# An antibody Fv against a Microviridae nonstructural protein

The binder covers a long helix and, beside it, a strand and short helix that lead into the target's C-terminal tail. The target is a nonstructural protein from unclassified Microviridae, or possibly one domain of it. All structures and binding outcomes here are computed, not measured.

Target: MKLYAIKDKAMGFNSPFGANNNYHAQRMTADSMRDEKSLLSTHPEDYDLYELGEYDTDTGTIKPEVKFMNNLSDFKA

Starting design: VH: EVQLQQSGAELVRAGSSVKMSCKASGYTFTYKRMNWVKQRPGQGLEWIGYISPGNGDIKYNEKFKGKTTLTVDKSSSTAYMQLRSLTSEDSAVYFCARARMTEKMFGLDYWGQGTTLTVSS VL: DIQMTQTTSSLSASLGDRVTISCRASQDIGLPVNWYQQKPDGTVSLLIYYTDELQSGVPSRFSGSGSGTDYSLTISNLEQEDIATYFCQQYDDNEWTFGGGTKLEIK

Folding the sequences together gives this model.
Amino acid sequence: MKLYAIKDKAMGFNSPFGANNNYHAQRMTADSMRDEKSLLSTHPEDYDLYELGEYDTDTGTIKPEVKFMNNLSDFKA
Amino acid sequence: EVQLQQSGAELVRAGSSVKMSCKASGYTFTYKRMNWVKQRPGQGLEWIGYISPGNGDIKYNEKFKGKTTLTVDKSSSTAYMQLRSLTSEDSAVYFCARARMTEKMFGLDYWGQGTTLTVSS
Amino acid sequence: DIQMTQTTSSLSASLGDRVTISCRASQDIGLPVNWYQQKPDGTVSLLIYYTDELQSGVPSRFSGSGSGTDYSLTISNLEQEDIATYFCQQYDDNEWTFGGGTKLEIK
């Protein structure tokens, strides 16, 4: 399982979430922006999507690998 | 309506550089990645890379790293691609194409008309 | 890295025919495939996304299918305007990978 988070450029990283792969995480992020009144939708340039690493569901260990993926403006309809 | 208008055909000498443009209209330029695609004569399509105008993020296909520089001018809604150290292998049509990235669809939904580059010895 | 293979580079068919164009991914990554149409004048447009969804304005005679490593584009009732080259494509990890293309001609 891979871990991801949306980073508020001013406030830091939000709570992490899991997805099977980068494509799924990007789609989940785009889906979360369907609320047109959210800050993610009204100020998408202020938010970035990051990969945080891998979570081994058998051992409970995390292998961190923090990597920029998208500015949320990429996902505007 | 969305339009991507590319700069005109180029004839350039081997060893030189060229910079071509892609002007976007009909949508908010900073809300879509701009991709570049190469097509050699009689050949298929090859993805070069993208630039996100929103924050300047860039990714290149490994084959084009060192060959290619992608930039944008947000004030004119224009994306640029520079190719350096030109050889005959760089003779091709180059397309810009925007990426739609929504929960329903990831795809290159609008394409420019292409810019033909001919590299002479 | 994913490679997309279209083994048939050229295909001829008659008006009104049903044609199937094949595409194979080098490995199954569980991700959808898109199809693009390039007209003889060089114009490229998105035809099918998410393996089987039609882009707005695309006639219903076009359809896509597939899963795993094997994907296809089907054109029923061929029309003159369908003369084009068709490319499959897969998106993965912020990269786009195209097949080699299949040129469709009407005899």

Numbering runs sequentially along each chain, not by an antibody scheme. Binder residues are marked VH or VL, and unmarked residues are the target's. Each mutant is compared with the parent, the best design so far.

## The two helices

VH M101 rests against F75. Does VH M101L strengthen binding?

Prediction: No, binding stays about the same, and the parent is kept. Leucine also meets F75, so either nonpolar side chain seems to serve, although VL Y91 loses its hydrogen bond to Q26.

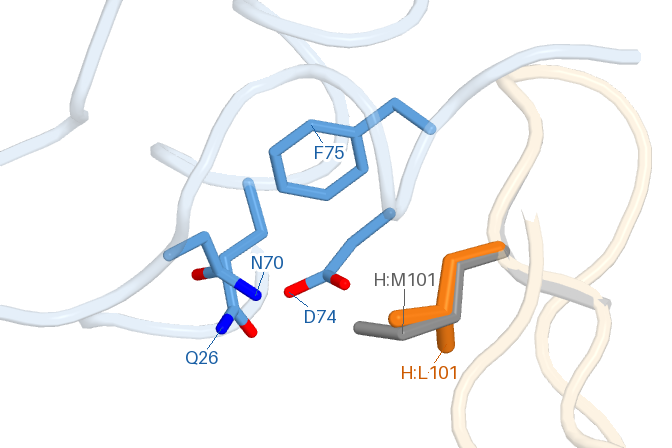
VH M101L near Q26, N70, D74 and F75, with the old side chain gray, the new one orange and target residues blue. Only one of the repeated predictions is pictured each time, with dashes for its possible hydrogen bonds; the text follows the consensus of the predictions, so the two can differ.

VH F106 lies against Y23, Q26 and R27. Would VH F106D hurt the binder's grip?

Prediction: Yes, severely. No reliable complex emerges. A short, charged side chain probably cannot cover this stretch of helix and is costly to bury.

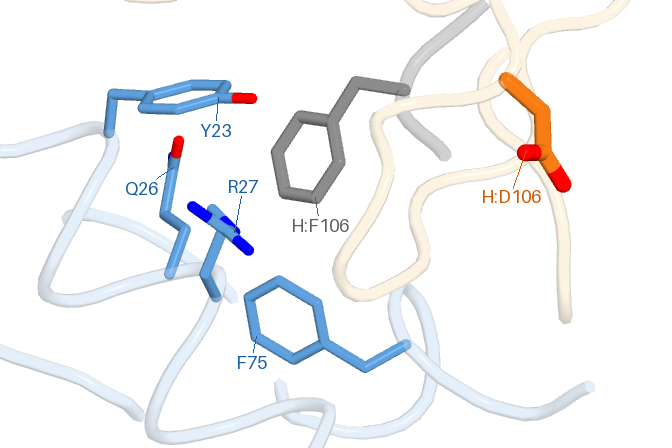
VH F106D near Y23, Q26, R27 and F75.

VL Y91 contacts Y23 and hydrogen-bonds to Q26. What happens with VL Y91F?

Prediction: Binding improves, and this mutant becomes the parent. The ring stays on Y23 without the Q26 bond, and VH E103 no longer sits close to the like-charged D31. The hydroxyl may cost more to bury than its bond repays.

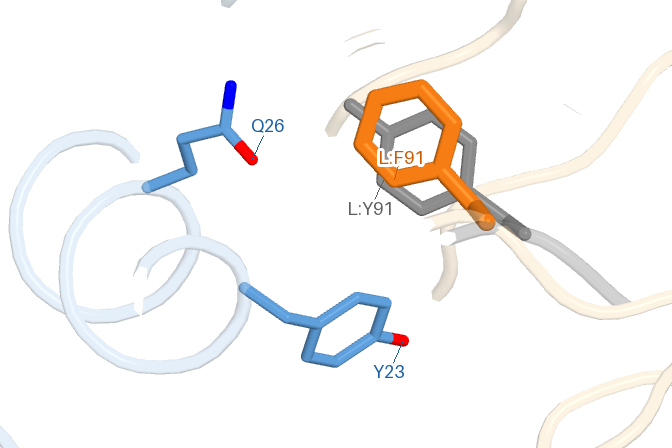
VL Y91F near Y23 and Q26.

## The strand, the tail and their neighbors

VH R33 forms a salt bridge with D74 and bonds to the M69 backbone, while VH T102 touches A77. Does VH R33V/T102F strengthen binding?

Prediction: No, it becomes far weaker, with no dependable binding mode. Valine cannot pair with D74, and phenylalanine may crowd the tail, but either could be responsible.

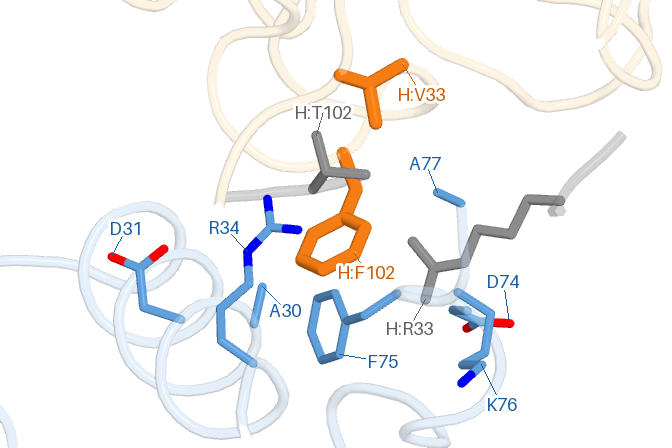
VH R33V/T102F near A30, D31, R34, D74, F75, K76 and A77.

VH N55 touches N71, and VL F91 touches Y23. Would VH N55D with VL F91Y loosen the grip?

Prediction: Yes, it would. The Q26 bond returns, but so does the closeness of VH E103 to D31, and VH D55, still on N71, sits near the acidic D48. Charge repulsion may add to the cost of undoing the earlier gain.

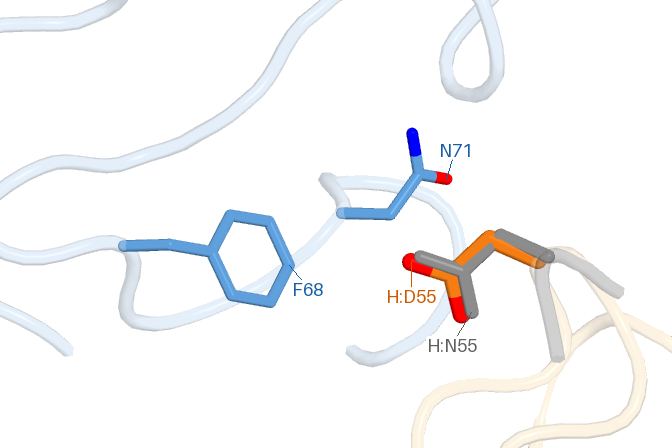
VH N55D near F68 and N71.

VH T30 grazes S73, and VL N94 hydrogen-bonds to Q26 and the M69 backbone. What happens with VH T30Y plus VL N94F?

Prediction: Binding falls sharply, and the complex cannot be modelled with confidence. Phenylalanine cannot make the amide's bonds, and either new ring might be too bulky.

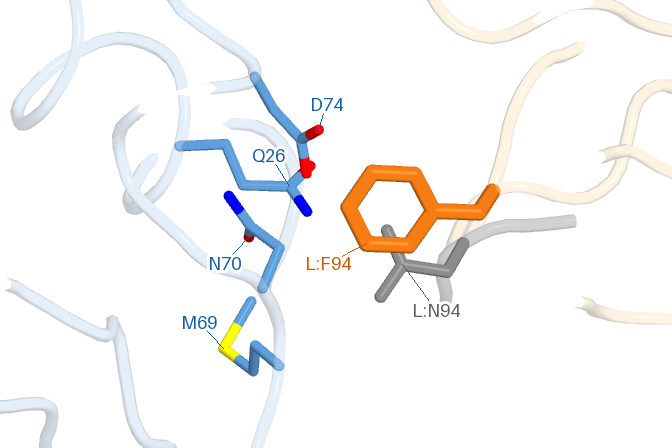
VL N94F near Q26, M69, N70 and D74.

VH S52 hydrogen-bonds to D74, and VH F106 now covers Y23, Q26, R27 and F75. Does VH S52R/F106M strengthen binding?

Prediction: Yes, and both replacements carry forward. Arginine lies along N71 and forms a salt bridge with D74. VH M106 keeps the long-helix contacts and adds a backbone hydrogen bond to Y23. VL N94 gains a bond to N70, while VH R33, N55 and D57 lose their strand contacts. Charge pairing and a more flexible nonpolar side chain may both help.

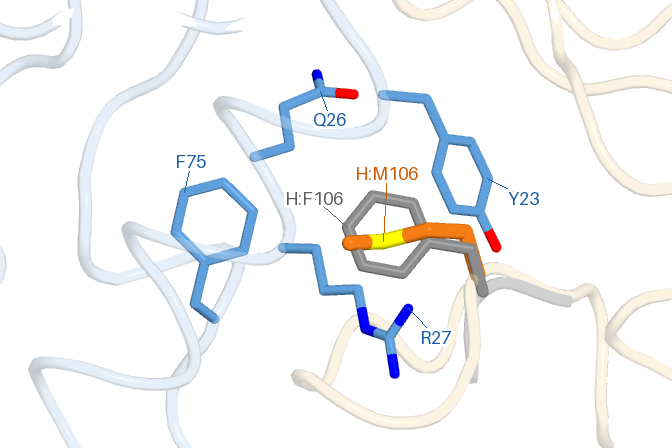
VH F106M near Y23, Q26, R27 and F75.

VH R52 now engages N71 and D74, and VL P32 sits against Y23. Would VH R52S with VL P32V hurt binding?

Prediction: Yes, greatly. Serine hydrogen-bonds to D74 and the earlier strand contacts return, but VL N94 loses N70. Valine still touches Y23, yet VL L31 leaves it and VH M106 loses its bond there. Losing both the salt bridge and proline's rigidity may explain the drop.

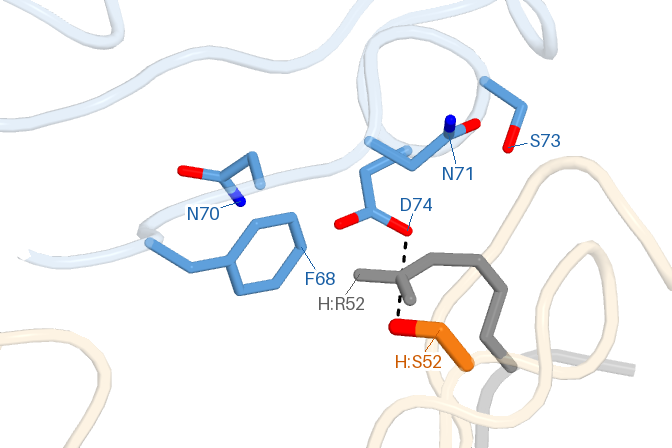
VH R52S near F68, N70, N71, S73 and D74.

## The light-chain loops and the target's C-terminal region

VL L31 and VL F91 both press on Y23. What happens with VL L31N/F91L?

Prediction: Binding gets weaker. Both new residues still reach Y23, but the VH M106 bond to it disappears, while VH K32 gains one to the A77 backbone. An amide and a smaller, nonaromatic side chain probably enclose the tyrosine less well.

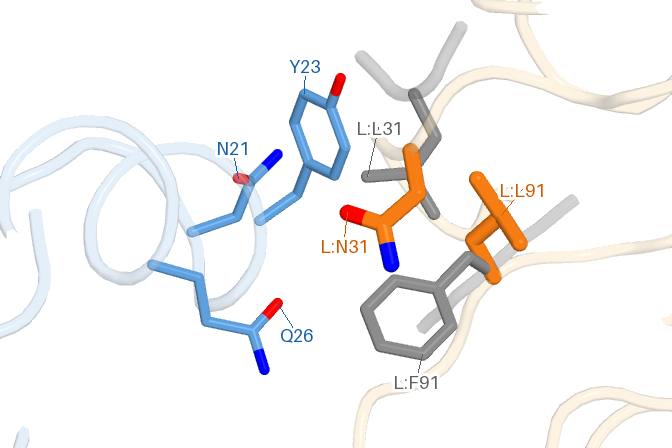
VL L31N/F91L near N21, Y23 and Q26.

VH M101 now contacts D74 and F75, and VL I29 has a backbone hydrogen bond to N21. Does VH M101L with VL I29D strengthen binding?

Prediction: Yes, and this mutant is the new parent. Both positions keep their contacts, and VH K32 gains the A77 backbone bond. VH M101L alone was neutral, which hints at VL I29D, but that was in a different parent. The contacts do not clearly explain the gain.

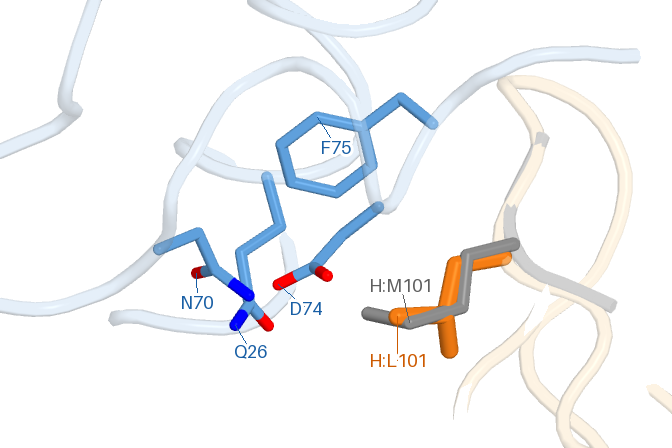
VH M101L near Q26, N70, D74 and F75.

VH K32 bonds to the backbone of K76 and A77, whereas VH I58 has no lasting target contact. Would VH K32I/I58T hurt the grip?

Prediction: Yes, it would weaken. Neither new residue holds the target steadily. Isoleucine's side chain cannot donate hydrogen bonds, so releasing the tail is a likely cause, though an indirect effect of VH I58T remains possible.

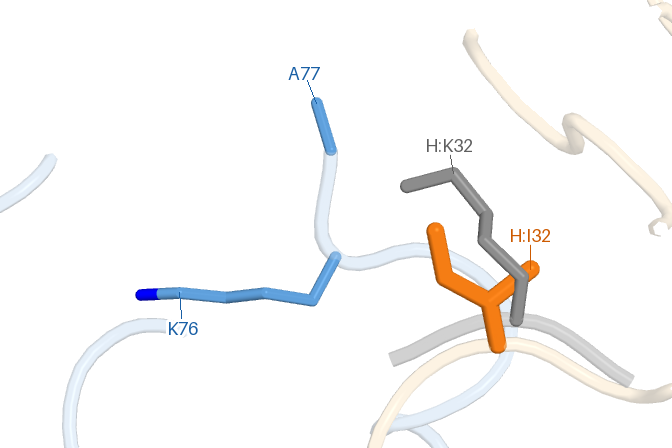
VH K32I near K76 and A77.

VL D93 forms a salt bridge with K67. What happens with VL D93F?

Prediction: Binding gets much weaker. The ring lies against N22, K67 and M69, and its neighbors make new contacts with N21 and N22. However, the salt bridge goes, as do the bonds from VL N94 to N70 and VH K32 to A77. Added packing apparently cannot replace these polar interactions.

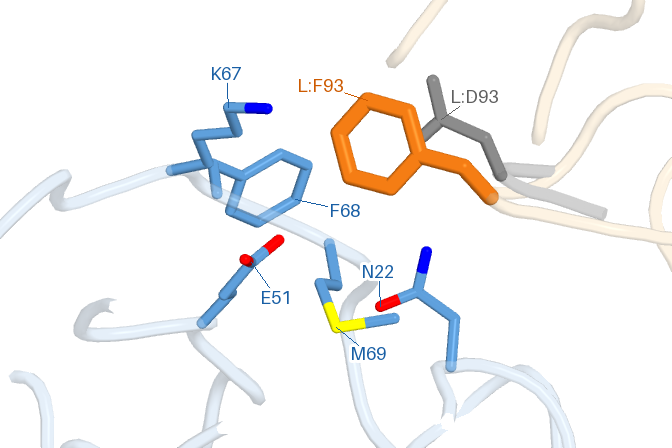
VL D93F near N22, E51, K67, F68 and M69.

VH R52 pairs with D74, and VL D93 with K67. Does VH R52S with VL D93N strengthen binding?

Prediction: No, binding weakens. Serine hydrogen-bonds to D74 and asparagine to N22. The older strand contacts return, while VH L101 leaves D74 and VL N94 leaves N70. Neutral partners seem to serve less well than charged ones, though the replacements' shares cannot be separated.

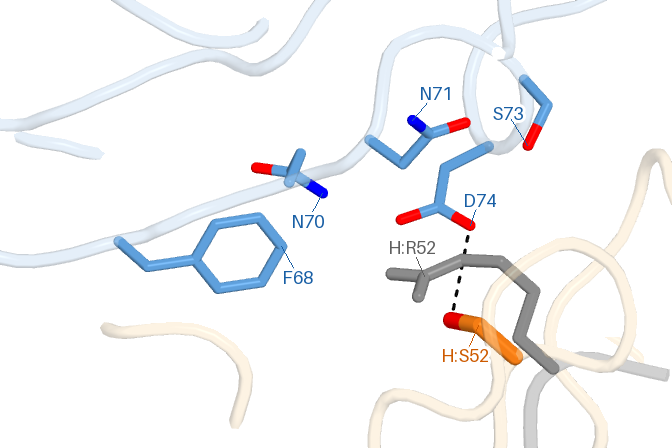
VH R52S near F68, N70, N71, S73 and D74.

## The short helix and its surroundings

VH L101 nestles against D74 and F75. Would VH L101V hurt binding?

Prediction: Yes, badly, leaving no trustworthy model of the complex. Valine is shorter than leucine or methionine and branches next to the backbone, so it may fail to reach F75 or may strain the loop.

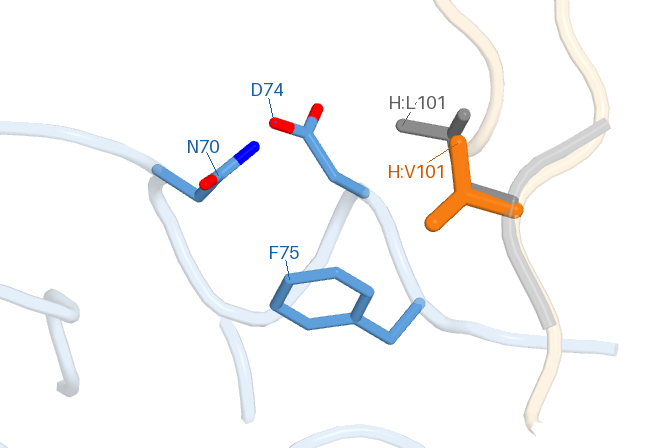
VH L101V near N70, D74 and F75.

VH Y31 leans on K76, and VH M105 only brushes Y23. What happens with VH Y31A/M105R?

Prediction: Binding drops steeply, with no convincing placement on the target. Alanine removes a ring that covers the lysine, and arginine brings charge toward the nonpolar cluster around Y23. Either might account for the loss.

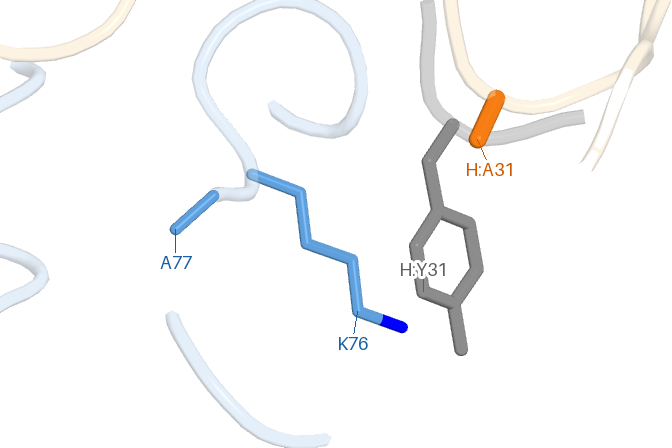
VH Y31A near K76 and A77.

The parent still has VH L101 against D74 and F75. Does VH L101K strengthen binding?

Prediction: No, it is far weaker, and no reliable complex is found. Although D74 is acidic, VH R33 and VH R52 already pair with it. Lysine probably adds surplus charge where F75 needs a nonpolar neighbor.

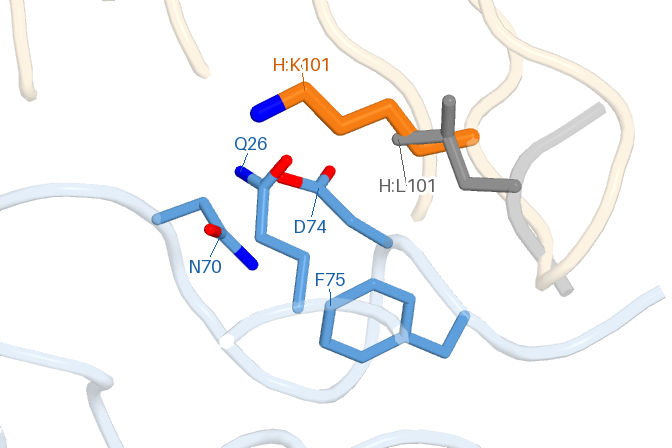
VH L101K near Q26, N70, D74 and F75.

## What this target wants

The best design carries VH S52R/M101L/F106M and VL I29D/Y91F. It is predicted to bind far better than the start, with a confidently modelled interface.

Final design: VH: EVQLQQSGAELVRAGSSVKMSCKASGYTFTYKRMNWVKQRPGQGLEWIGYIRPGNGDIKYNEKFKGKTTLTVDKSSSTAYMQLRSLTSEDSAVYFCARARLTEKMMGLDYWGQGTTLTVSS VL: DIQMTQTTSSLSASLGDRVTISCRASQDDGLPVNWYQQKPDGTVSLLIYYTDELQSGVPSRFSGSGSGTDYSLTISNLEQEDIATYFCQQFDDNEWTFGGGTKLEIK

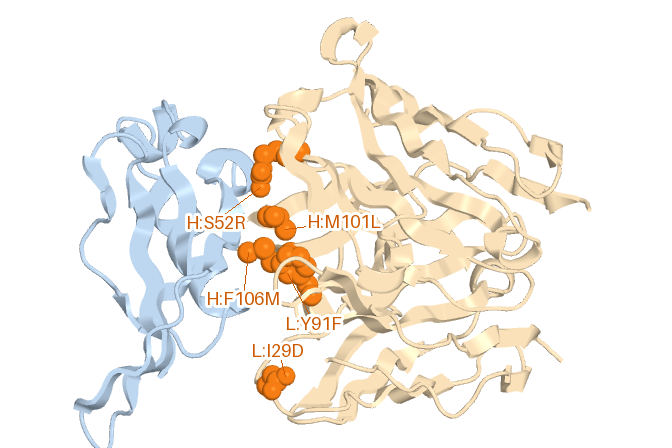
The whole final complex, with the target pale blue, the binder pale orange and side chains that differ from the start as orange spheres.

The predictions favor nonpolar cover for the target's aromatic residues. Around Y23, that means methionine or phenylalanine at VH 106, phenylalanine over tyrosine at VL 91, and retaining VL L31 and VL P32. Against F75, VH 101 suits leucine or methionine.

Around these, they favor complementary charges: VH R33 and VH R52 at D74, and VL D93 at K67. VH E103 also pairs with R34, though it is never varied. VH Y31 and VH K32 hold the tail, and VL N94 links Q26 to the strand, but the evidence for these comes from paired replacements.

The changes predicted to be harmful include aspartate at VH 106, valine or lysine at VH 101, and a ring in place of VL D93. An acid at VH 55, near D48, is also suspect. Here, matching each side chain to its surroundings appears to matter more than simply adding contacts.